# A nanobody against stage V sporulation protein S

The target was bacterial stage V sporulation protein S: MEVLKVSAQSQPKMVAGALAAILRGKSTAELQAVGAAAVNQAIKAIAITRGFVAPNGIDIVTVPAFSSINIDGEERTAIKFLVEPR

The starting nanobody, numbered sequentially along its chain, was: EVQLLESGGGEVQPGGSLRLSCAASGFTFSSYIMSWYRQAPGKQREWVSVIFKSGATSYAESVKGRFTISRDNAKNTLYLQMSSLRAEDTAVYYCAKSEIFDHLGDADYWGQGTLVTVKP

Backbone model:
Amino acid sequence: MEVLKVSAQSQPKMVAGALAAILRGKSTAELQAVGAAAVNQAIKAIAITRGFVAPNGIDIVTVPAFSSINIDGEERTAIKFLVEPR
Amino acid sequence: EVQLLESGGGEVQPGGSLRLSCAASGFTFSSYIMSWYRQAPGKQREWVSVIFKSGATSYAESVKGRFTISRDNAKNTLYLQMSSLRAEDTAVYYCAKSEIFDHLGDADYWGQGTLVTVKP
């Protein structure tokens, strides 16, 4: 499984390109996002990825979950998005 | 001790090609995401390309179609084949090791860099 970090400044198309490459290689990926703006970019990236992999016959699903991560010694709540083919 | 040692930089004319190598040691190479970054004079470091543990690859838009990242897990070596080089590709190129991919962020470890100069 590959792990991608998404922030408020992430480019959804670029994240989607990486995500699509992982899925074409028959792997799964997890997107990690802290904060509402990062979550927005992650969802956009997943939506774009559907278009990128549809020509390959790949359909994807995502499962969001809460996660705790450490940033600079402080524990922060994040949302992770597991993305996998169905 | 993690070591990343880049090589293959040099001077080329526009339209030319170079192949960069990065020799890795001190960790299980196949278990990590490997990337190339670059930093032009007076500019912030920018991501160039990534190769995932699975072998999947992705590229920055500015280099897509011109650069090819690859890895040889048996030799613990990361490569960047650069072609159709342009003046804006002039930079110090860094090999990087990561657990988590972030196209805007830092890597876990960096090499010392190798200079690529594309003459005007």
């Amino acid at each position: 499984m590959e792990v991608l970090k998404v922030s408020a400044q992430s480019q959804p198309k670029m994240v989607a390109g990486a995500l699509a490459a992982i899925l074409r290689g028959k792997s799964t990926a997890e997107l990690q996002a802290v904060g509402a703006a990062a979550v927005n970019q992650a969802i956009k990236a997943i939506a774009i990825t559907r278009g990128f992999v549809a020509p390959n016959g790949i359909d994807i699903v995502t499962v969001p979950a809460f996660s705790s991560i450490n940033i600079d010694g402080e524990e922060r709540t994040a949302i992770k998005f597991l993305v996998e083919p169905r | 001790e993690v070591q990343l040692l880049e090589s293959g930089g040099g001077e080329v004319q526009p339209g030319g090609s170079l192949r960069l190598s990065c020799a890795a040691s001190g960790f299980t190479f196949s278990s990590y995401i490997m990337s190339w970054y670059r930093q032009a004079p007076g500019k912030q470091r920018e991501w160039v390309s990534v190769i995932f543990k699975s072998g999947a690859t992705s590229y920055a838009e500015s280099v897509k179609g011109r650069f090819t990242i690859s890895r040889d897990n048996a030799k613990n070596t990361l490569y960047l084949q650069m072609s159709s080089l342009r003046a804006e590709d002039t930079a110090v190129y860094y090999c990087a090791k990561s657990e988590i991919f972030d196209h805007l962020g830092d890597a876990d470890y960096w090499g010392q860099g190798t200079l690529v100069t594309v003459k005007p």

All structures and binding outcomes here were predicted, and none was tested by experiment.

## The CDR3 loop at the target's first strand

The first candidate changed F to M at position 101 in the binder's CDR3. F101 made backbone hydrogen bonds with target V3 and K5 and rested against L4 and A18. The candidate ranked far lower than the starting design, which remained the reference. No reliable binding pose emerged. Methionine offers the same backbone groups, so the rigid aromatic ring probably mattered.

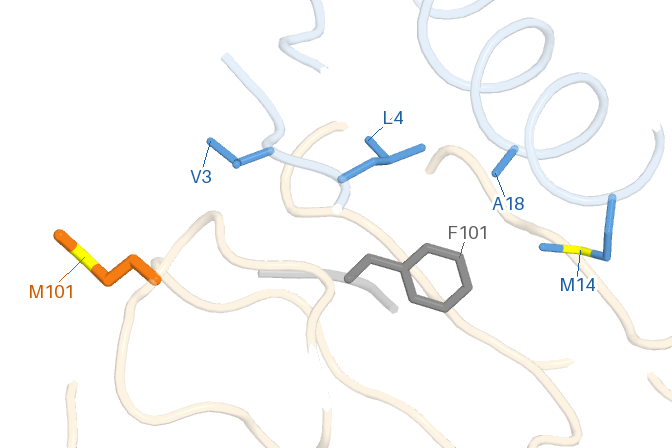
F (gray) to M (orange) at position 101, overlaid on the reference pose, with target V3, L4, M14 and A18 in blue. These views use one predicted model apiece and draw its polar contacts as dashes; a bond that most other predictions lack is treated as absent in the text.

The next combined F to R at position 101 with H to L at position 103. H103 touched target S10, Q11 and M14 and hydrogen-bonded to the Q11 backbone. Predicted affinity decreased sharply, and the complex could not be modelled with confidence. A charge beside nonpolar target L4 was a plausible cause, although neither substitution was tested alone.

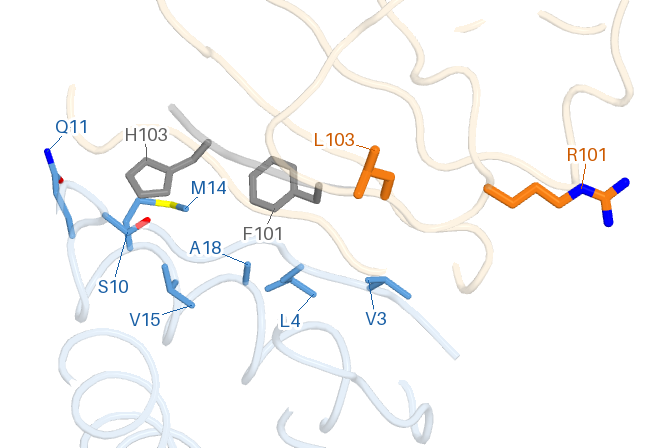
F to R at position 101 and H to L at position 103, overlaid near target L4, Q11, M14 and A18.

## The helix face and the edges of the site

In CDR2, S to V at position 58 replaced a serine lying against A18 of the target helix. This candidate scored level with the reference and was not kept. Valine likewise reached only A18, apparently adding little, while binder F52 lost contact with target A18 and binder H103 with target Q11.

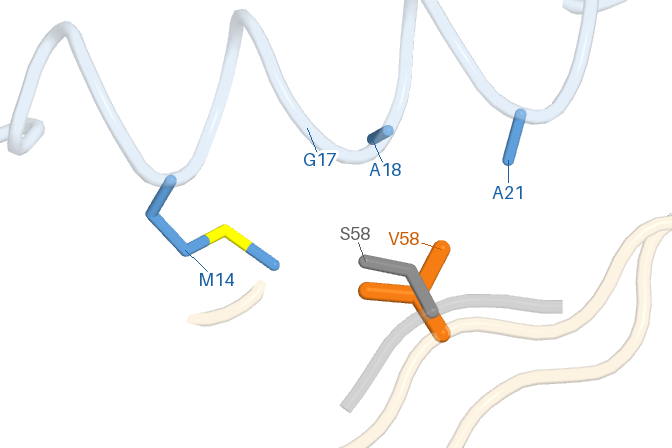
S to V at position 58, beside target M14, G17, A18 and A21.

D to F at position 102 removed a CDR3 aspartate that lay against target K5. The candidate was predicted to bind far worse and had no dependable pose. An acidic side chain probably suited the lysine's positive charge better than a bulky neutral ring did.

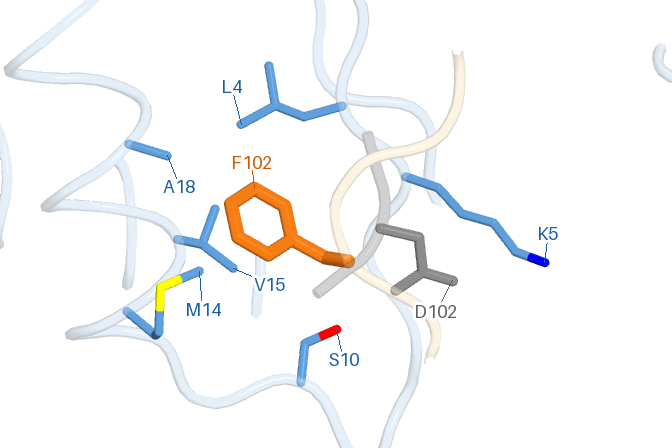
D to F at position 102, overlaid near target L4, K5, S10 and M14.

L to H at position 104 altered the CDR3 residue touching target loop residues Q9 and S10. It ranked lower than the reference. Histidine kept Q9 but lost S10, suggesting that leucine fitted this loop more closely.

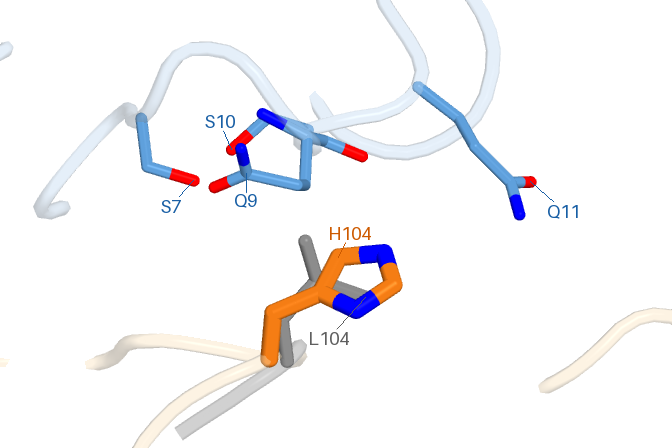
L to H at position 104, beside target S7, Q9, S10 and Q11.

S to F at position 58 put a ring where serine had touched only target A18. Predicted affinity increased, and this candidate became the reference. F58 spread across target M14, G17 and A18, probably because glycine and alanine leave a flat patch on a helix that a ring can cover. Binder F52 exchanged target A18 for L4, and binder A56 drew away from target A21 and I22.

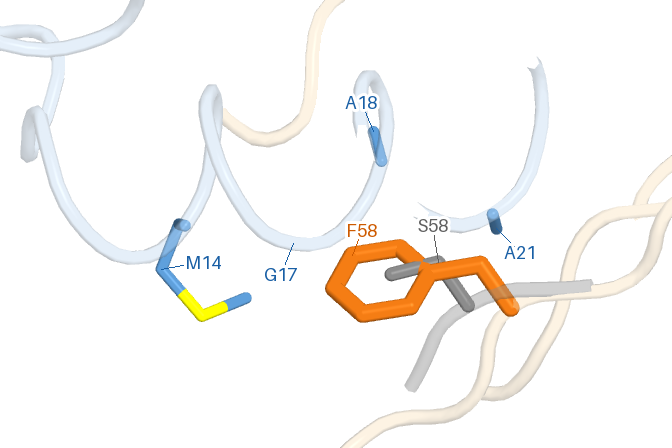
S to F at position 58, beside target M14, G17, A18 and A21.

F to W at position 58 then enlarged the ring covering target M14, G17 and A18. The candidate scored below the reference. Tryptophan retained G17 and A18 but lost M14, although binder A56 regained target A21. The larger ring seemed to match the patch less well.

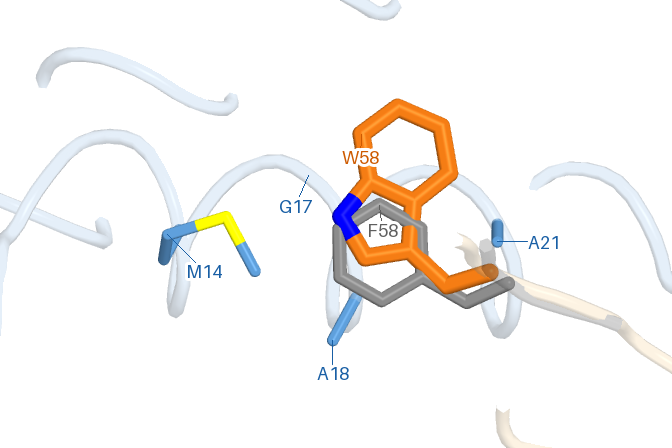
F to W at position 58, beside target M14, G17, A18 and A21.

## CDR2 and CDR3 around the strand and helix

The next candidate paired F to K at position 52 with K to Y at position 53, both in CDR2. F52 contacted target E2, L4 and I22, while K53 hydrogen-bonded to the target M1 backbone and, through its own backbone, to E2. The pair ranked far lower, with no credible pose. Lysine may have been ill suited to the nonpolar L4 and I22, but the tyrosine could also have contributed.

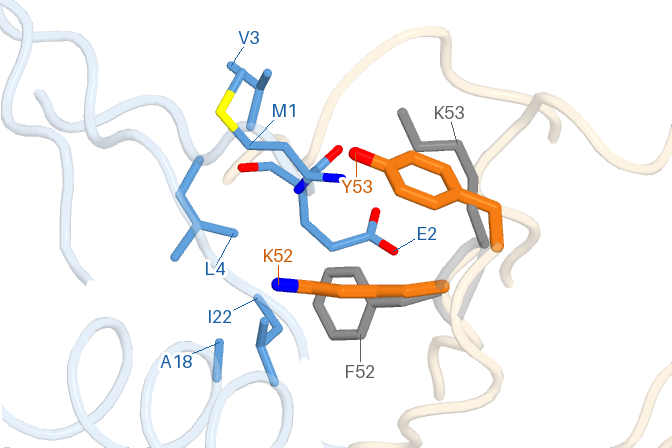
F to K at position 52 and K to Y at position 53, overlaid near target M1, E2, L4 and I22.

D to K at position 102 reversed the charge of a residue that, in this reference, formed a salt bridge with target K5. Predicted affinity decreased greatly, and the binder's placement became uncertain. Repulsion between lysines was likely, though the earlier phenylalanine result suggested that losing aspartate was costly in itself.

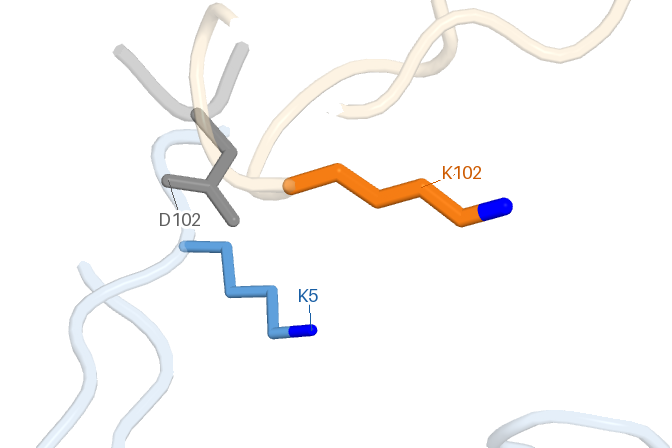
D to K at position 102, overlaid beside target K5.

A to V at position 56 came with L to V at position 104. A56 only grazed target A21 and I22, and L104 now touched just target Q9. The candidate was predicted to bind worse. Yet V56 settled against A21 and I22, V104 kept Q9, and binder S54 gained a hydrogen bond to target E2, so the contacts did not explain the decline.

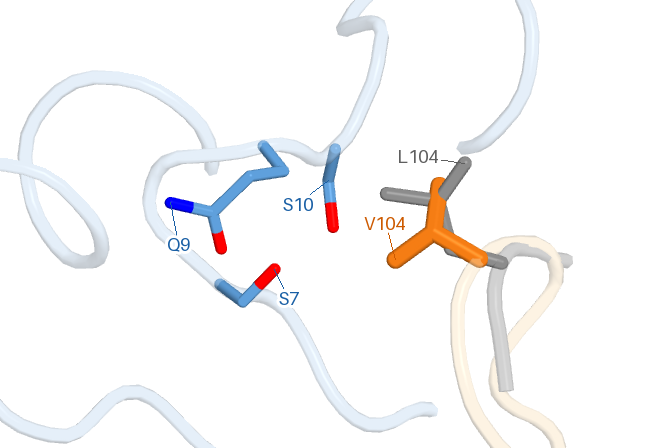
L to V at position 104, beside target S7, Q9 and S10.

F to Y at position 52 and F to Y at position 101 added hydroxyls to both rings that touched target L4, the first also meeting E2 and I22 and the second A18. This candidate scored far below the reference and gave no trustworthy pose. One or both sites may have lacked room, or a hydrogen-bond partner, for a hydroxyl.

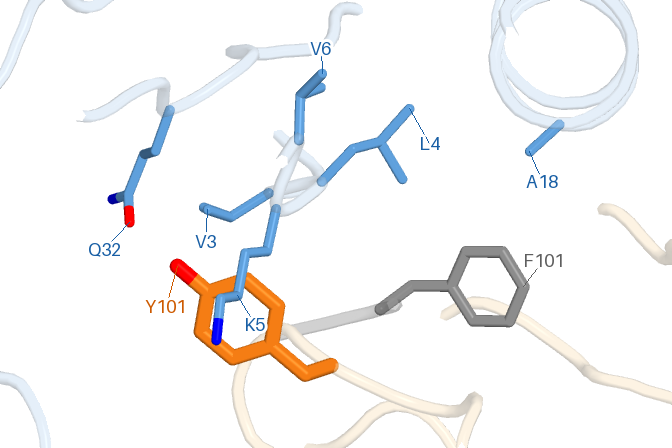
F to Y at position 101, overlaid near target V3, L4, K5, A18 and Q32.

## The flanks of CDR3

E to S at position 99 and A to V at position 107 changed residues with no lasting target contact. The candidate ranked higher, and both substitutions passed into the reference. Neither new residue engaged the target steadily, but binder D106 gained a salt bridge with target K5, while binder F58 lost target M14. Either substitution might have helped indirectly by adjusting the loop's shape.

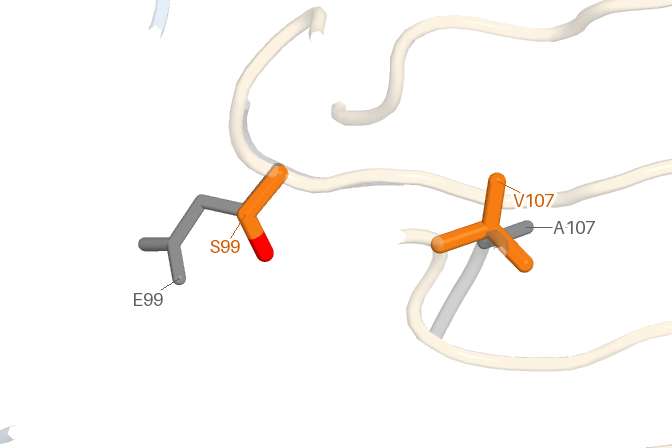
E to S at position 99 and A to V at position 107, with no target residue near enough to draw.

## Positions 52 and 103 beside the helix

F to R at position 52 placed a positive charge where the ring had met target E2, L4 and I22. The candidate was predicted to bind much worse, and no convincing complex formed. Any attraction to E2 apparently failed to repay the loss of nonpolar packing.

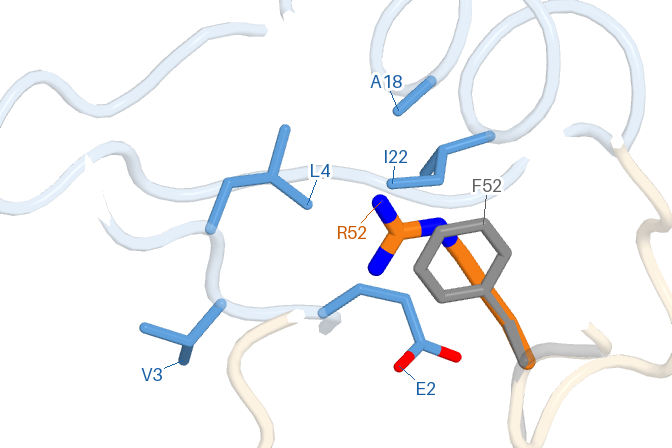
F to R at position 52, overlaid near target E2, L4, A18 and I22.

F to K at position 52 returned alongside H to W at position 103, where histidine still contacted target S10, Q11 and M14. The pair ranked far lower and could not be placed reliably. Losing F52 might have been enough to cause this, so the effect of tryptophan remained unknown.

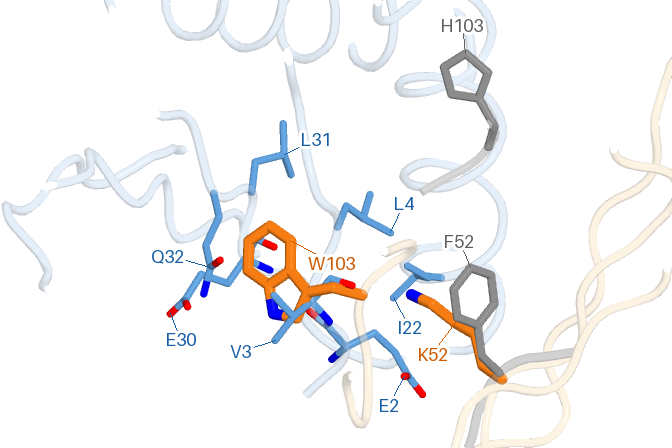
F to K at position 52 and H to W at position 103, overlaid near target E2, L4, I22 and Q32.

F to Q at position 52 offered target E2, L4 and I22 a neutral polar side chain in place of the ring. It scored far below the reference, with its pose unresolved. Charge alone therefore seemed unable to explain the results here, which pointed to a need for a nonpolar ring.

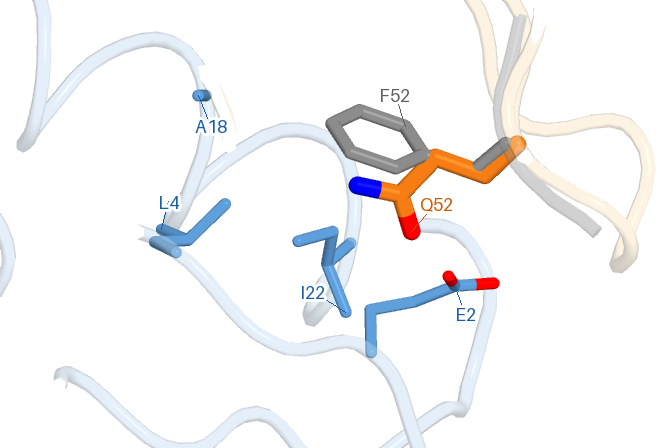
F to Q at position 52, overlaid near target E2, L4, A18 and I22.

H to F at position 103 replaced the histidine that touched target S10, Q11 and M14 and hydrogen-bonded to the Q11 backbone. Predicted affinity increased, making this the reference. F103 lay against M14, V15 and A18 of the target helix. Covering that nonpolar surface probably outweighed the missing hydrogen bond, even though binder F52 and F101 lost their packing against target L4, and F101 also against A18.

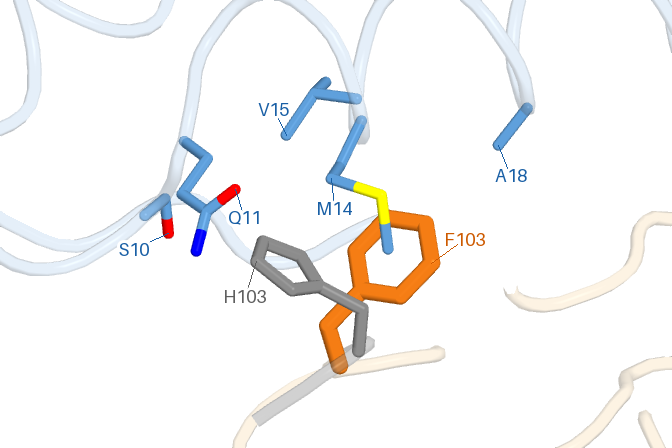
H to F at position 103, beside target S10, Q11, M14, V15 and A18.

F to N at position 103 exchanged the ring on target M14, V15 and A18 for a small amide. The candidate ranked far lower. The pose shifted, N103 merely brushed target S7, and binder F52 regained target L4. Asparagine was probably too small and polar for the helix surface, which even histidine had partly reached.

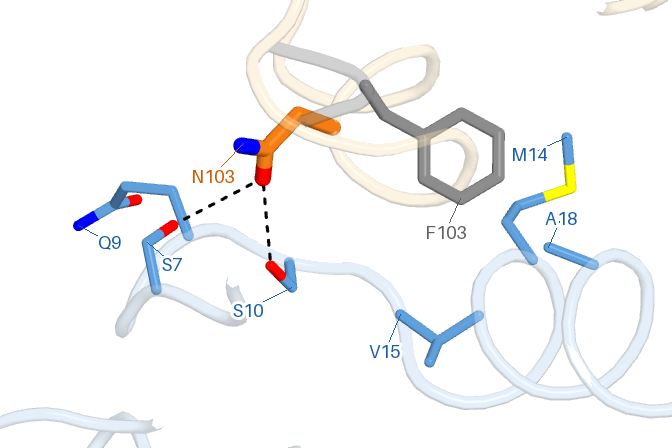
F to N at position 103, with target S7, M14, V15 and A18.

## The whole interface

The best design carried F58, S99, F103 and V107, had a confidently predicted interface, and ranked far higher than the start: EVQLLESGGGEVQPGGSLRLSCAASGFTFSSYIMSWYRQAPGKQREWVSVIFKSGATFYAESVKGRFTISRDNAKNTLYLQMSSLRAEDTAVYYCAKSSIFDFLGDVDYWGQGTLVTVKP

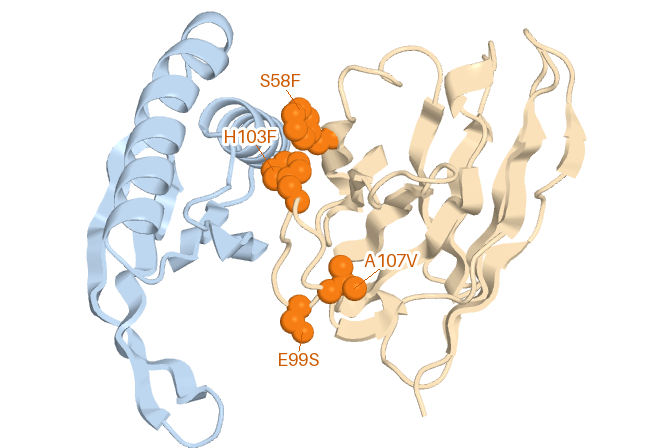
The final complex, with the target pale blue, the binder pale orange and the substituted side chains as orange spheres.

The predictions favored a binder that paired with the target's first strand and covered the neighboring helix with nonpolar rings. Along the strand, binder F101 supplied backbone hydrogen bonds, I100 added packing, and K53 and S54 hydrogen-bonded to the target's N-terminal residues. Aspartates at binder positions 102 and 106 complemented target K5, the latter's salt bridge appearing when S99 and V107 arrived together. On the helix, phenylalanine was the best residue tried at binder positions 58 and 103, joining framework W47, which touched target M14.

The predictions also favored keeping F52, F101, D102 and L104. They disfavored polar or charged replacements at position 52, methionine at 101, loss of the acid at 102, tryptophan in place of phenylalanine at 58, and a small polar side chain at 103.